# Varying a minibinder against FabZ

The binder covers a largely hydrophobic surface of 3-hydroxyacyl-[acyl-carrier-protein] dehydratase FabZ. Loops bearing proline and aromatic rings lie beside short helices and strands, with a glutamate among the nonpolar side chains.

Target sequence: MSTLTDVNTDNASSTNPKQSDTNPSNKAVLTLEEIQKILPHRYPFALVDRIIEYVPGKLAVGIKNVTFNEPYFQGHFPGRPIMPGVMIVEAMAQVGGIVLTQLPDDMDGNLFVFAGIDKIRFRRPVVPGDQLVMKTELLSIKRRRFGKMQASALVNGERVTEGELMFSLVD

Starting minibinder, 66 residues: SDPDEAIARFKAELKRLAKSPDQDAKYKFVYRILAYIAKQDDDEAALKIYFAVRNELMALMMKRKR

Predicted starting complex, target first:
């Protein structure tokens, strides 16, 4: 089934329904290569596959496809692969890094470091085959030095993890 | 066991490995930290340990080639 844009391709694609207009409202998409120009994270800690919504200095929405070939599944857990909660939090923090690296107008050009977490909730296990949709949103900046972000991760529209990420400027 | 003691041991070894040319040793130790964290029954303790060493882990891995 083709979308609006691919109805006339020589497509070998055989599946999916689709409609084409499922969610095309935001066009600010960063590919992995573009993310890597902004963030320093590399294999095996590059945990954001794409940014699908991006409002500089306010919020970002990123995705990660969870696959069995990820290194932490070797031991977590034999016979029952579950993405460790710490890796979900790290992925959300990397989405938050997109927001933080684009705060030039409100900040004096200082370096941000991830300084803490608060109110973390793990609501459901995340398993291979899931797609994490992760939103981070800047909540506040205190004394131009201490910031707080709301973070959440969804799978199939349902919240699996949520919490607050804290950062601080350092010189 | 004391998370602060584990954090201190991990940081000391990460600092030593940053000076080493042995890339396989770096991967092995990163996986050892992740396995230790994954075995914590307390999610808050696991997050505390990871967050405390995150910067050193990222610095070690970001300097790798390929």
């Amino acid at each position: 089934m083709s979308t609006l844009t691919d109805v006339n391709t020589d497509n070998a694609s055989s599946t999916n329904p689709k409609q084409s207009d499922t969610n095309p409202s935001n066009k600010a998409v960063l590919t992995l290569e573009e993310i890597q120009k902004i963030l320093p994270h590399r294999y095996p800690f590059a945990l954001v596959d794409r940014i699908i919504e991006y409002v500089p200095g306010k919020l970002a929405v990123g995705i990660k496809n969870v696959t069995f070939n990820e290194p932490y599944f070797q031991g977590h857990f034999p016979g029952r692969p579950i993405m460790p909660g710490v890796m979900i939090v790290e992925a959300m923090a990397q989405v938050g890094g997109i927001v933080l690296t684009q705060l030039p107008d409100d900040m004096d050009g200082n370096l941000f470091v991830f300084a803490g977490i608060d109110k973390i909730r793990f609501r459901r296990p995340v398993v291979p085959g899931d797609q994490l949709v992760m939103k981070t949103e800047l909540l506040s900046i205190k004394r131009r030095r201490f910031g707080k972000m709301q973070a959440s991760a969804l799978v199939n529209g349902e919240r699996v993890t949520e919490g607050e990420l804290m950062f601080s400027l350092v010189d | 066991s004391d998370p602060d003691e584990a954090i201190a041991r991990f940081k000391a070894e990460l600092k030593r490995l940053a000076k080493s040319p042995d890339q396989d040793a770096k991967y092995k130790f990163v996986y050892r930290i992740l396995a230790y964290i994954a075995k914590q029954d307390d999610d808050e303790a696991a997050l505390k340990i990871y967050f405390a060493v995150r910067n050193e882990l990222m610095a070690l891995m970001m300097k790798r080639k390929r």

The binder's second helix lies along target Pro44, Phe45, Pro71 and His76, while its third crosses target Val86, Glu90 and Phe114. All structures and binding effects here are computed, so experiments could tell a different story. Each variant is built on and compared with the baseline, the best design so far.

## 1. A38G

Binder Ala38, in helix 2, rests against target His76. Changing it to glycine is predicted to strengthen binding greatly, and the variant becomes the baseline.

Gly38 only grazes target Tyr72, Gly75, His76 and Pro84. Binder Leu34 gains target Pro71 and binder Tyr50 gains target Phe114, though packing on target Phe122 is lost. Removing the methyl group probably lets the helix settle against a crowded patch.

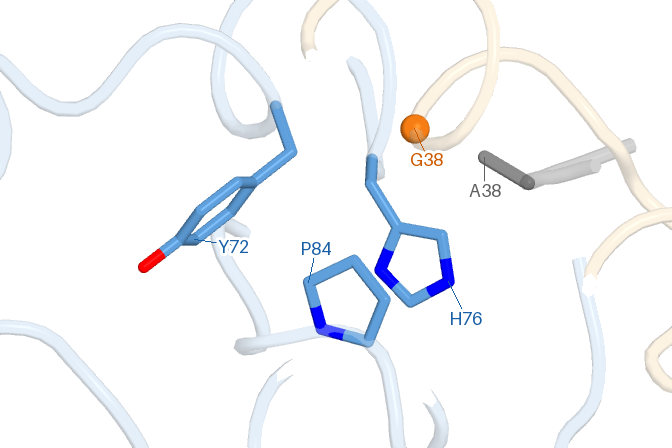
A38G near target Tyr72, His76 and Pro84, with the old side chain in gray, the new residue in orange and target residues in blue. These views use one predicted model apiece and draw its polar contacts as dashes; a bond that most other predictions lack is treated as absent in the text.

## 2. D43H

Binder Asp43, early in helix 3, has no lasting target contact in this baseline. Histidine here is predicted to weaken binding sharply, so aspartate stays.

The new ring meets target Phe122, but binder Leu34 leaves target Phe45 and binder Arg54 no longer packs against target Glu90. Accommodating the ring may shift the binder at the expense of more central contacts.

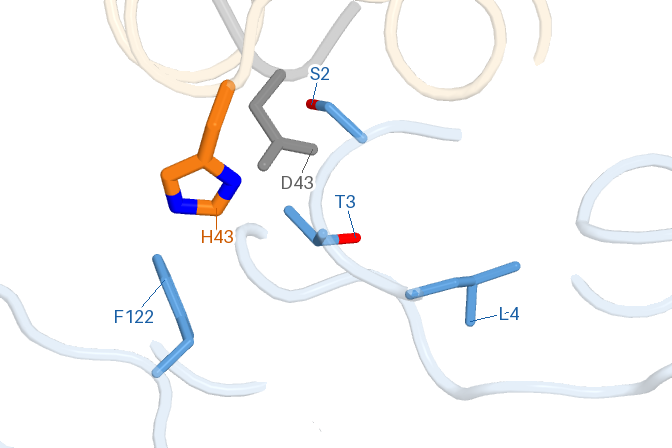
D43H with target Ser2, Thr3, Leu4 and Phe122.

## 3. D41P and M62N

Both changes fall in binder loops, where Asp41 has no stable partner and Met62 lies against target Pro40. Predicted binding becomes much stronger, and both carry forward.

Pro41 brushes target Phe77, Asn62 brushes target Leu111, and binder Tyr31 gains a hydrogen bond to target Gln74. Proline may stiffen the turn between the contacting helices, but the two contributions cannot be separated.

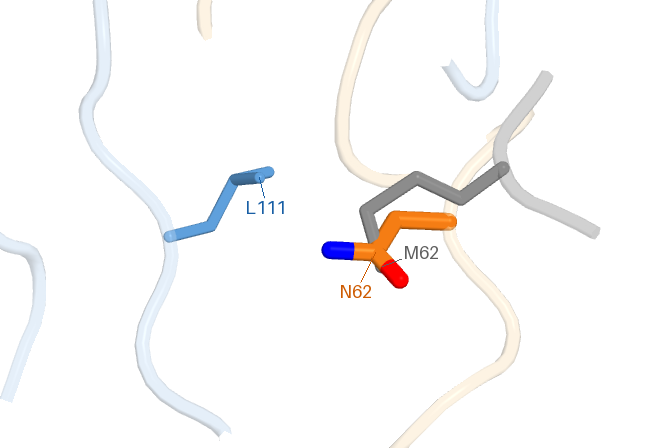
M62N beside target Leu111, with the old binder laid onto the new pose.

## 4. Y31L and L57M

Binder Tyr31, in helix 2, covers target Pro44 and Pro71 and hydrogen-bonds to Gln74. Binder Leu57, in helix 3, touches target Phe45. The pair is predicted to weaken binding greatly and is set aside.

Both replacements keep their nonpolar partners, but the hydrogen bond disappears, and binder Ala35, Tyr50 and Phe51 lose target Pro71, Phe114 and Gly116, respectively. This widespread loosening may explain the result, without singling out either change.

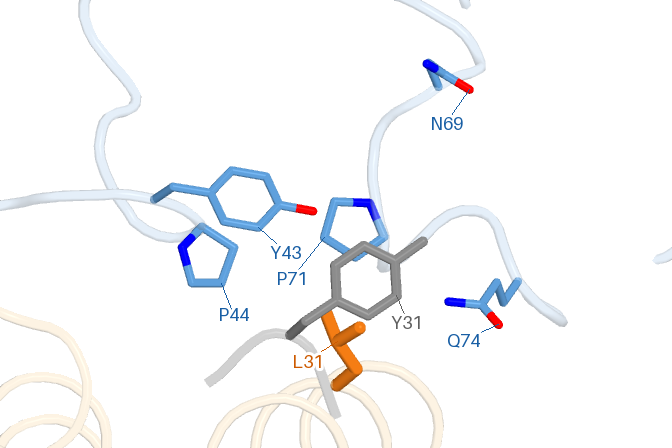
Y31L among target Tyr43, Pro44, Asn69, Pro71 and Gln74.

## 5. D43P and R66Q

Binder Asp43 now leans on target Phe122, while the binder's terminal Arg66 has no consistent contact. Modelled binding weakens severely, and the baseline stands.

The variant cannot be placed reliably on the target, so there are no contacts to interpret. Proline might distort the start of helix 3, though this is conjecture.

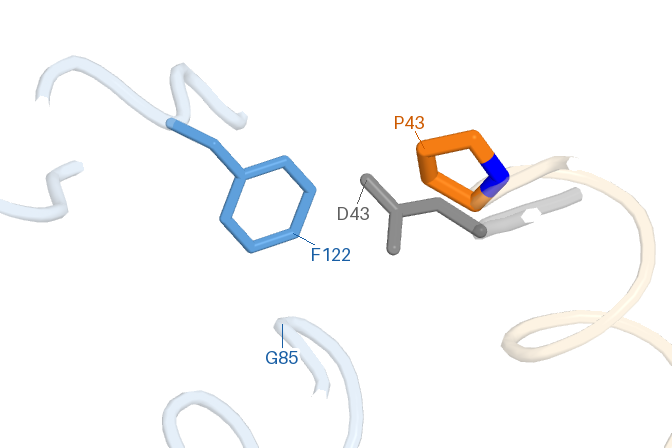
D43P with target Gly85 and Phe122.

## 6. L57M and M61V

In helix 3, binder Leu57 touches target Phe45, and binder Met61 touches target His41 and Phe45. Together the changes are predicted to weaken binding substantially, so the variant is dropped.

Met57 keeps its partner, while Val61 moves to target Pro44 and binder Tyr31 loses its hydrogen bond. Valine is short, branched and less comfortable in helices, which may contribute.

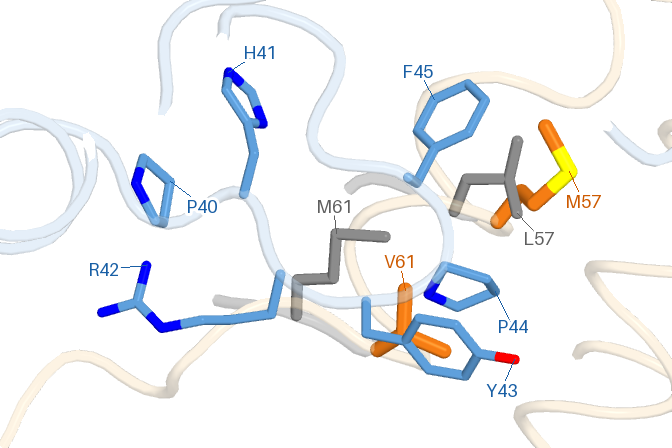
M61V and L57M against the target loop from Pro40 to Phe45.

## 7. K39R, L47M, L57M and K63R

Binder Lys39, in helix 2, skims target Gly75, and binder loop residue Lys63 has no regular partner. In helix 3, Leu47 sits on target Val86 and Ile117, and Leu57 on target Phe45. This combination is predicted to strengthen binding, and all four changes enter the baseline.

Met47 additionally reaches target Phe122, while the other replacements behave like their predecessors. Binder Arg54 gains packing against target Phe45 and Glu90, and binder Asn55 hydrogen-bonds to the backbone of target Phe114. The longer reach of Met47 plausibly helps, but is not tested alone.

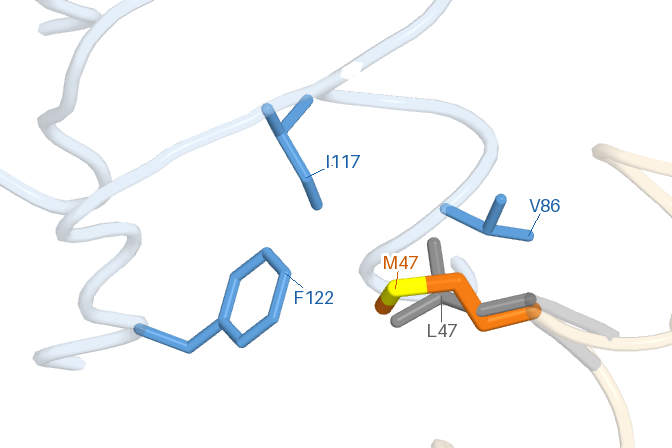
L47M with target Val86, Ile117 and Phe122.

## 8. K28R

Binder Lys28, in helix 2, makes no sustained contact with FabZ. Predicted binding is essentially unchanged with arginine, and lysine is retained. Arginine finds no partner either, consistent with a charge-preserving swap outside the interface.

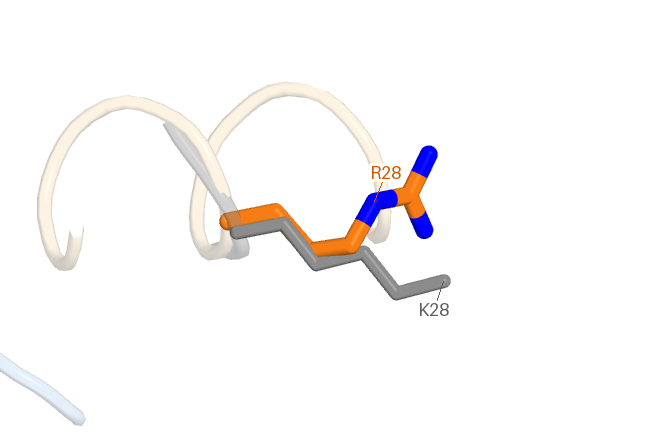
K28R, with no target residue close enough to draw.

## 9. M58F

Binder Met58, in helix 3, nestles among target Pro40, His41 and Phe45. Phenylalanine is predicted to weaken binding and is not adopted.

The ring trades target Phe45 for Leu111, and binder Phe51 loses target Gly116. A flexible chain probably follows this loop's contour better than a rigid ring.

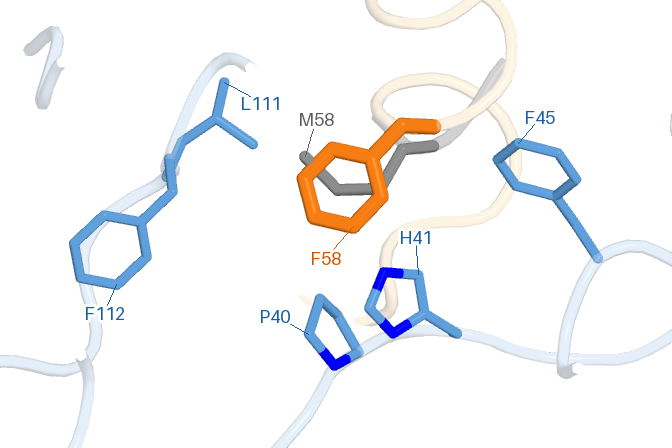
M58F among target Pro40, His41, Phe45, Leu111 and Phe112.

## 10. R9A, Y27L, N62F and R64Q

Binder Arg9, in helix 1, has no lasting contact, and Tyr27, in helix 2, grazes target Tyr43 and Pro44. In the binder's tail, Asn62 touches target Pro40, while Arg64 hydrogen-bonds to the backbone of target Lys37 and Ile38. Computed binding is weaker with these changes, leaving the baseline in place.

Leu27 rests on target Tyr43 and Phe62 keeps target Pro40, but Gln64 disengages. Losing the arginine's backbone bonds is one plausible cause.

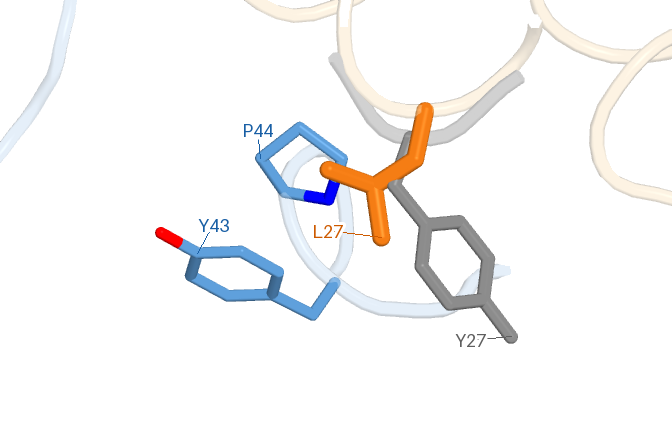
Y27L beside target Tyr43 and Pro44.

## 11. L34Y

Binder Leu34, in helix 2, fits among target Pro44, Phe45, Pro71 and Met87. Tyrosine is predicted to weaken binding drastically, so leucine remains.

Tyr34 hydrogen-bonds to the backbone of target Pro44, but binder Tyr31, Ala35 and Tyr50 lose contacts, and binder Arg63 approaches the like-charged target Arg42. The larger side chain likely pushes the helices out of position, costing more than its hydrogen bond repays.

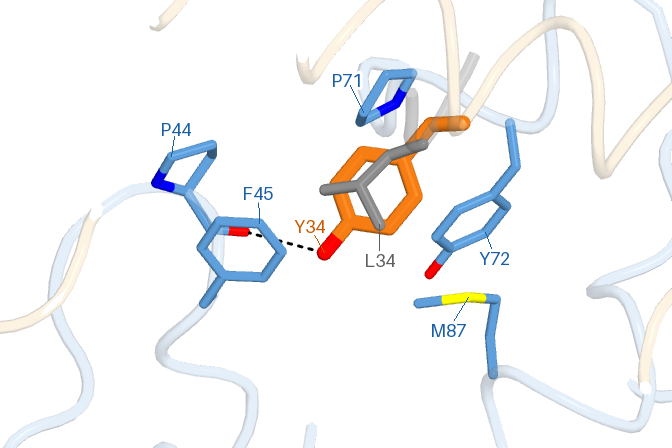
L34Y among target Pro44, Phe45, Pro71, Tyr72 and Met87.

## 12. G38S, F51Y, N55M and M58Y

Binder Gly38 lies close to target Tyr72 and His76. Along helix 3, Phe51 covers target Phe114, Gly116 and Ile117, Asn55 bonds to the target Phe114 backbone, and Met58 meets target Pro40, His41 and Phe45. The prediction is much weaker binding, and none of the changes is kept.

No dependable arrangement of the complex emerges. Every change adds bulk, so crowding is possible, but no contacts are available to support this.

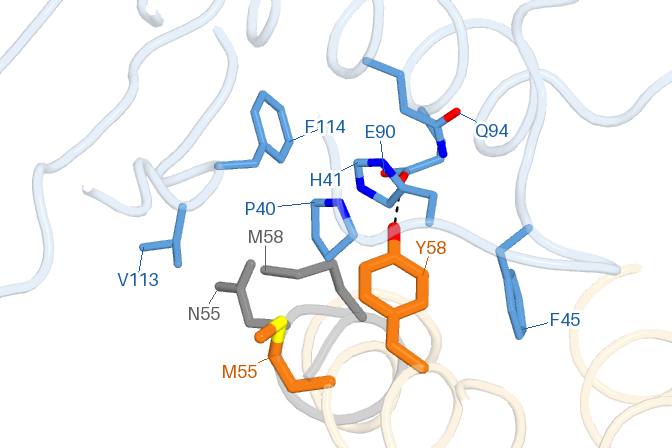
M58Y and N55M with target Pro40, His41, Phe45, Glu90, Gln94, Val113 and Phe114.

## 13. A35E, D43N, M47L and R64Q

Binder Ala35, in helix 2, touches target Pro71, and binder Asp43 skims target Gly85 and Phe122. Binder Met47 spans target Val86, Ile117 and Phe122, while binder Arg64 holds the target Lys37–Ile38 backbone. The set is predicted to weaken binding and is discarded.

Glu35 hydrogen-bonds to target Gln74 in place of binder Tyr31. Asn43 meets target Phe122 as Leu47 leaves it, and Gln64 merely brushes target Arg42. These exchanges may leave nothing to offset the lost backbone bonds.

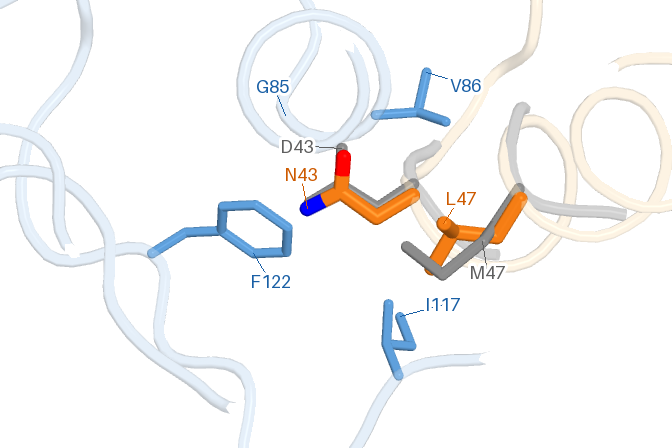
M47L and D43N near target Gly85, Val86, Ile117 and Phe122.

## 14. L14A and Y31L

Binder Leu14, in helix 1, has no steady target partner, while binder Tyr31 contacts target Pro44, Pro71 and Gln74. Predicted binding stays about level, and the baseline is retained.

Leu31 keeps both prolines but gives up the hydrogen bond to target Gln74. That bond appears dispensable here, suggesting that the loss in variant 4 depends on the surrounding sequence.

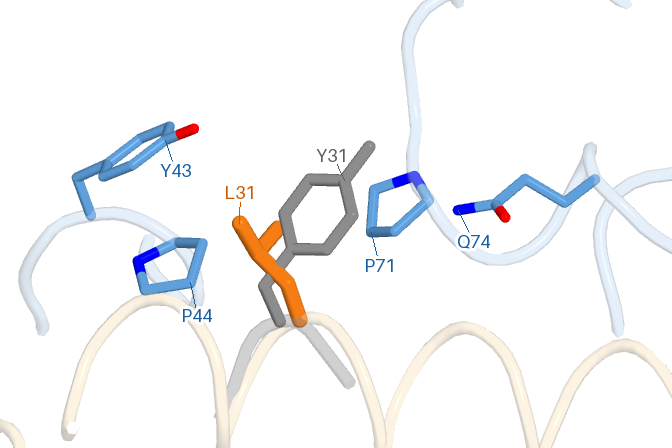
Y31L with target Tyr43, Pro44, Pro71 and Gln74.

## 15. N55E, M58F, M61V and N62M

Binder Asn55 bonds to the target Phe114 backbone. Binder Met58, Asn62 and, more loosely, Met61 line the target loop from Pro40 to Phe45. Binding is predicted to weaken greatly, so the baseline holds.

Glu55 loses contact, Phe58 misses target Pro40, Val61 stays peripheral and Met62 keeps target Pro40. Binder Arg63 also nears target Arg42. The lost hydrogen bond, poorer packing and charge repulsion could all contribute.

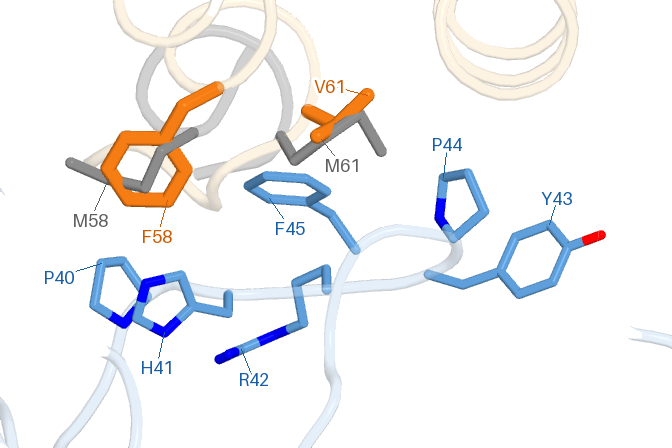
M58F and M61V along the target loop from Pro40 to Phe45.

## 16. Y31Q and G38N

Binder Tyr31 engages target Pro44, Pro71 and Gln74, while binder Gly38 skirts target Tyr72, Gly75, His76 and Pro84. These changes are predicted to weaken binding and are not carried forward.

Gln31 only grazes target Pro44, Asn38 presses on target Tyr72, and binder Leu34 loses target Pro44 and Pro71. Less nonpolar surface at position 31 and more bulk at 38 may both unseat helix 2.

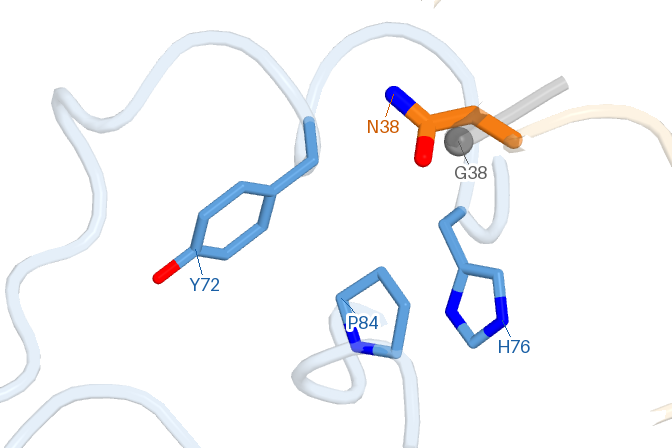
G38N beside target Tyr72, His76 and Pro84.

## The resulting design and what FabZ favors

Variant 7 is the best overall, carrying A38G, K39R, D41P, L47M, L57M, M62N and K63R. It is predicted to bind much more strongly than the starting design, with a confidently modelled interface.

Final sequence: SDPDEAIARFKAELKRLAKSPDQDAKYKFVYRILAYIGRQPDDEAAMKIYFAVRNEMMALMNRRKR

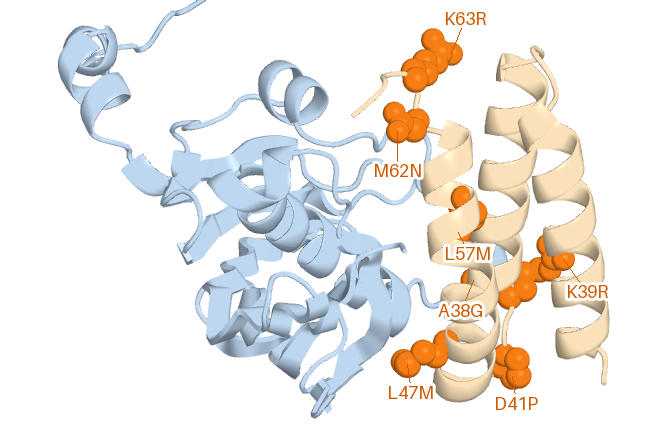
The final complex, with the target in pale blue, the binder in pale orange and side chains that differ from the start as orange spheres.

On binder helix 2, the predictions favor nonpolar surface at positions 30, 31, 34 and 35 against target Pro44 and Pro71. Position 34 prefers leucine to tyrosine, and position 38 does best as glycine.

On helix 3, they favor Met47 and aromatic Phe51 over the target strands, and flexible Met58 against target Pro40, His41 and Phe45. Binder Tyr50 and Arg54 give target Glu90 a hydrogen bond and a salt bridge, though neither is varied. Binder Asn55 and Arg64 add hydrogen bonds to the target backbone. Their value, like that of binder Pro41, Met47 and Asn62, is inferred from grouped changes.

The predictions argue against aromatic rings at binder positions 34, 43 and 58, added bulk at 38, and any new contact that comes at the cost of the existing fit of both helices.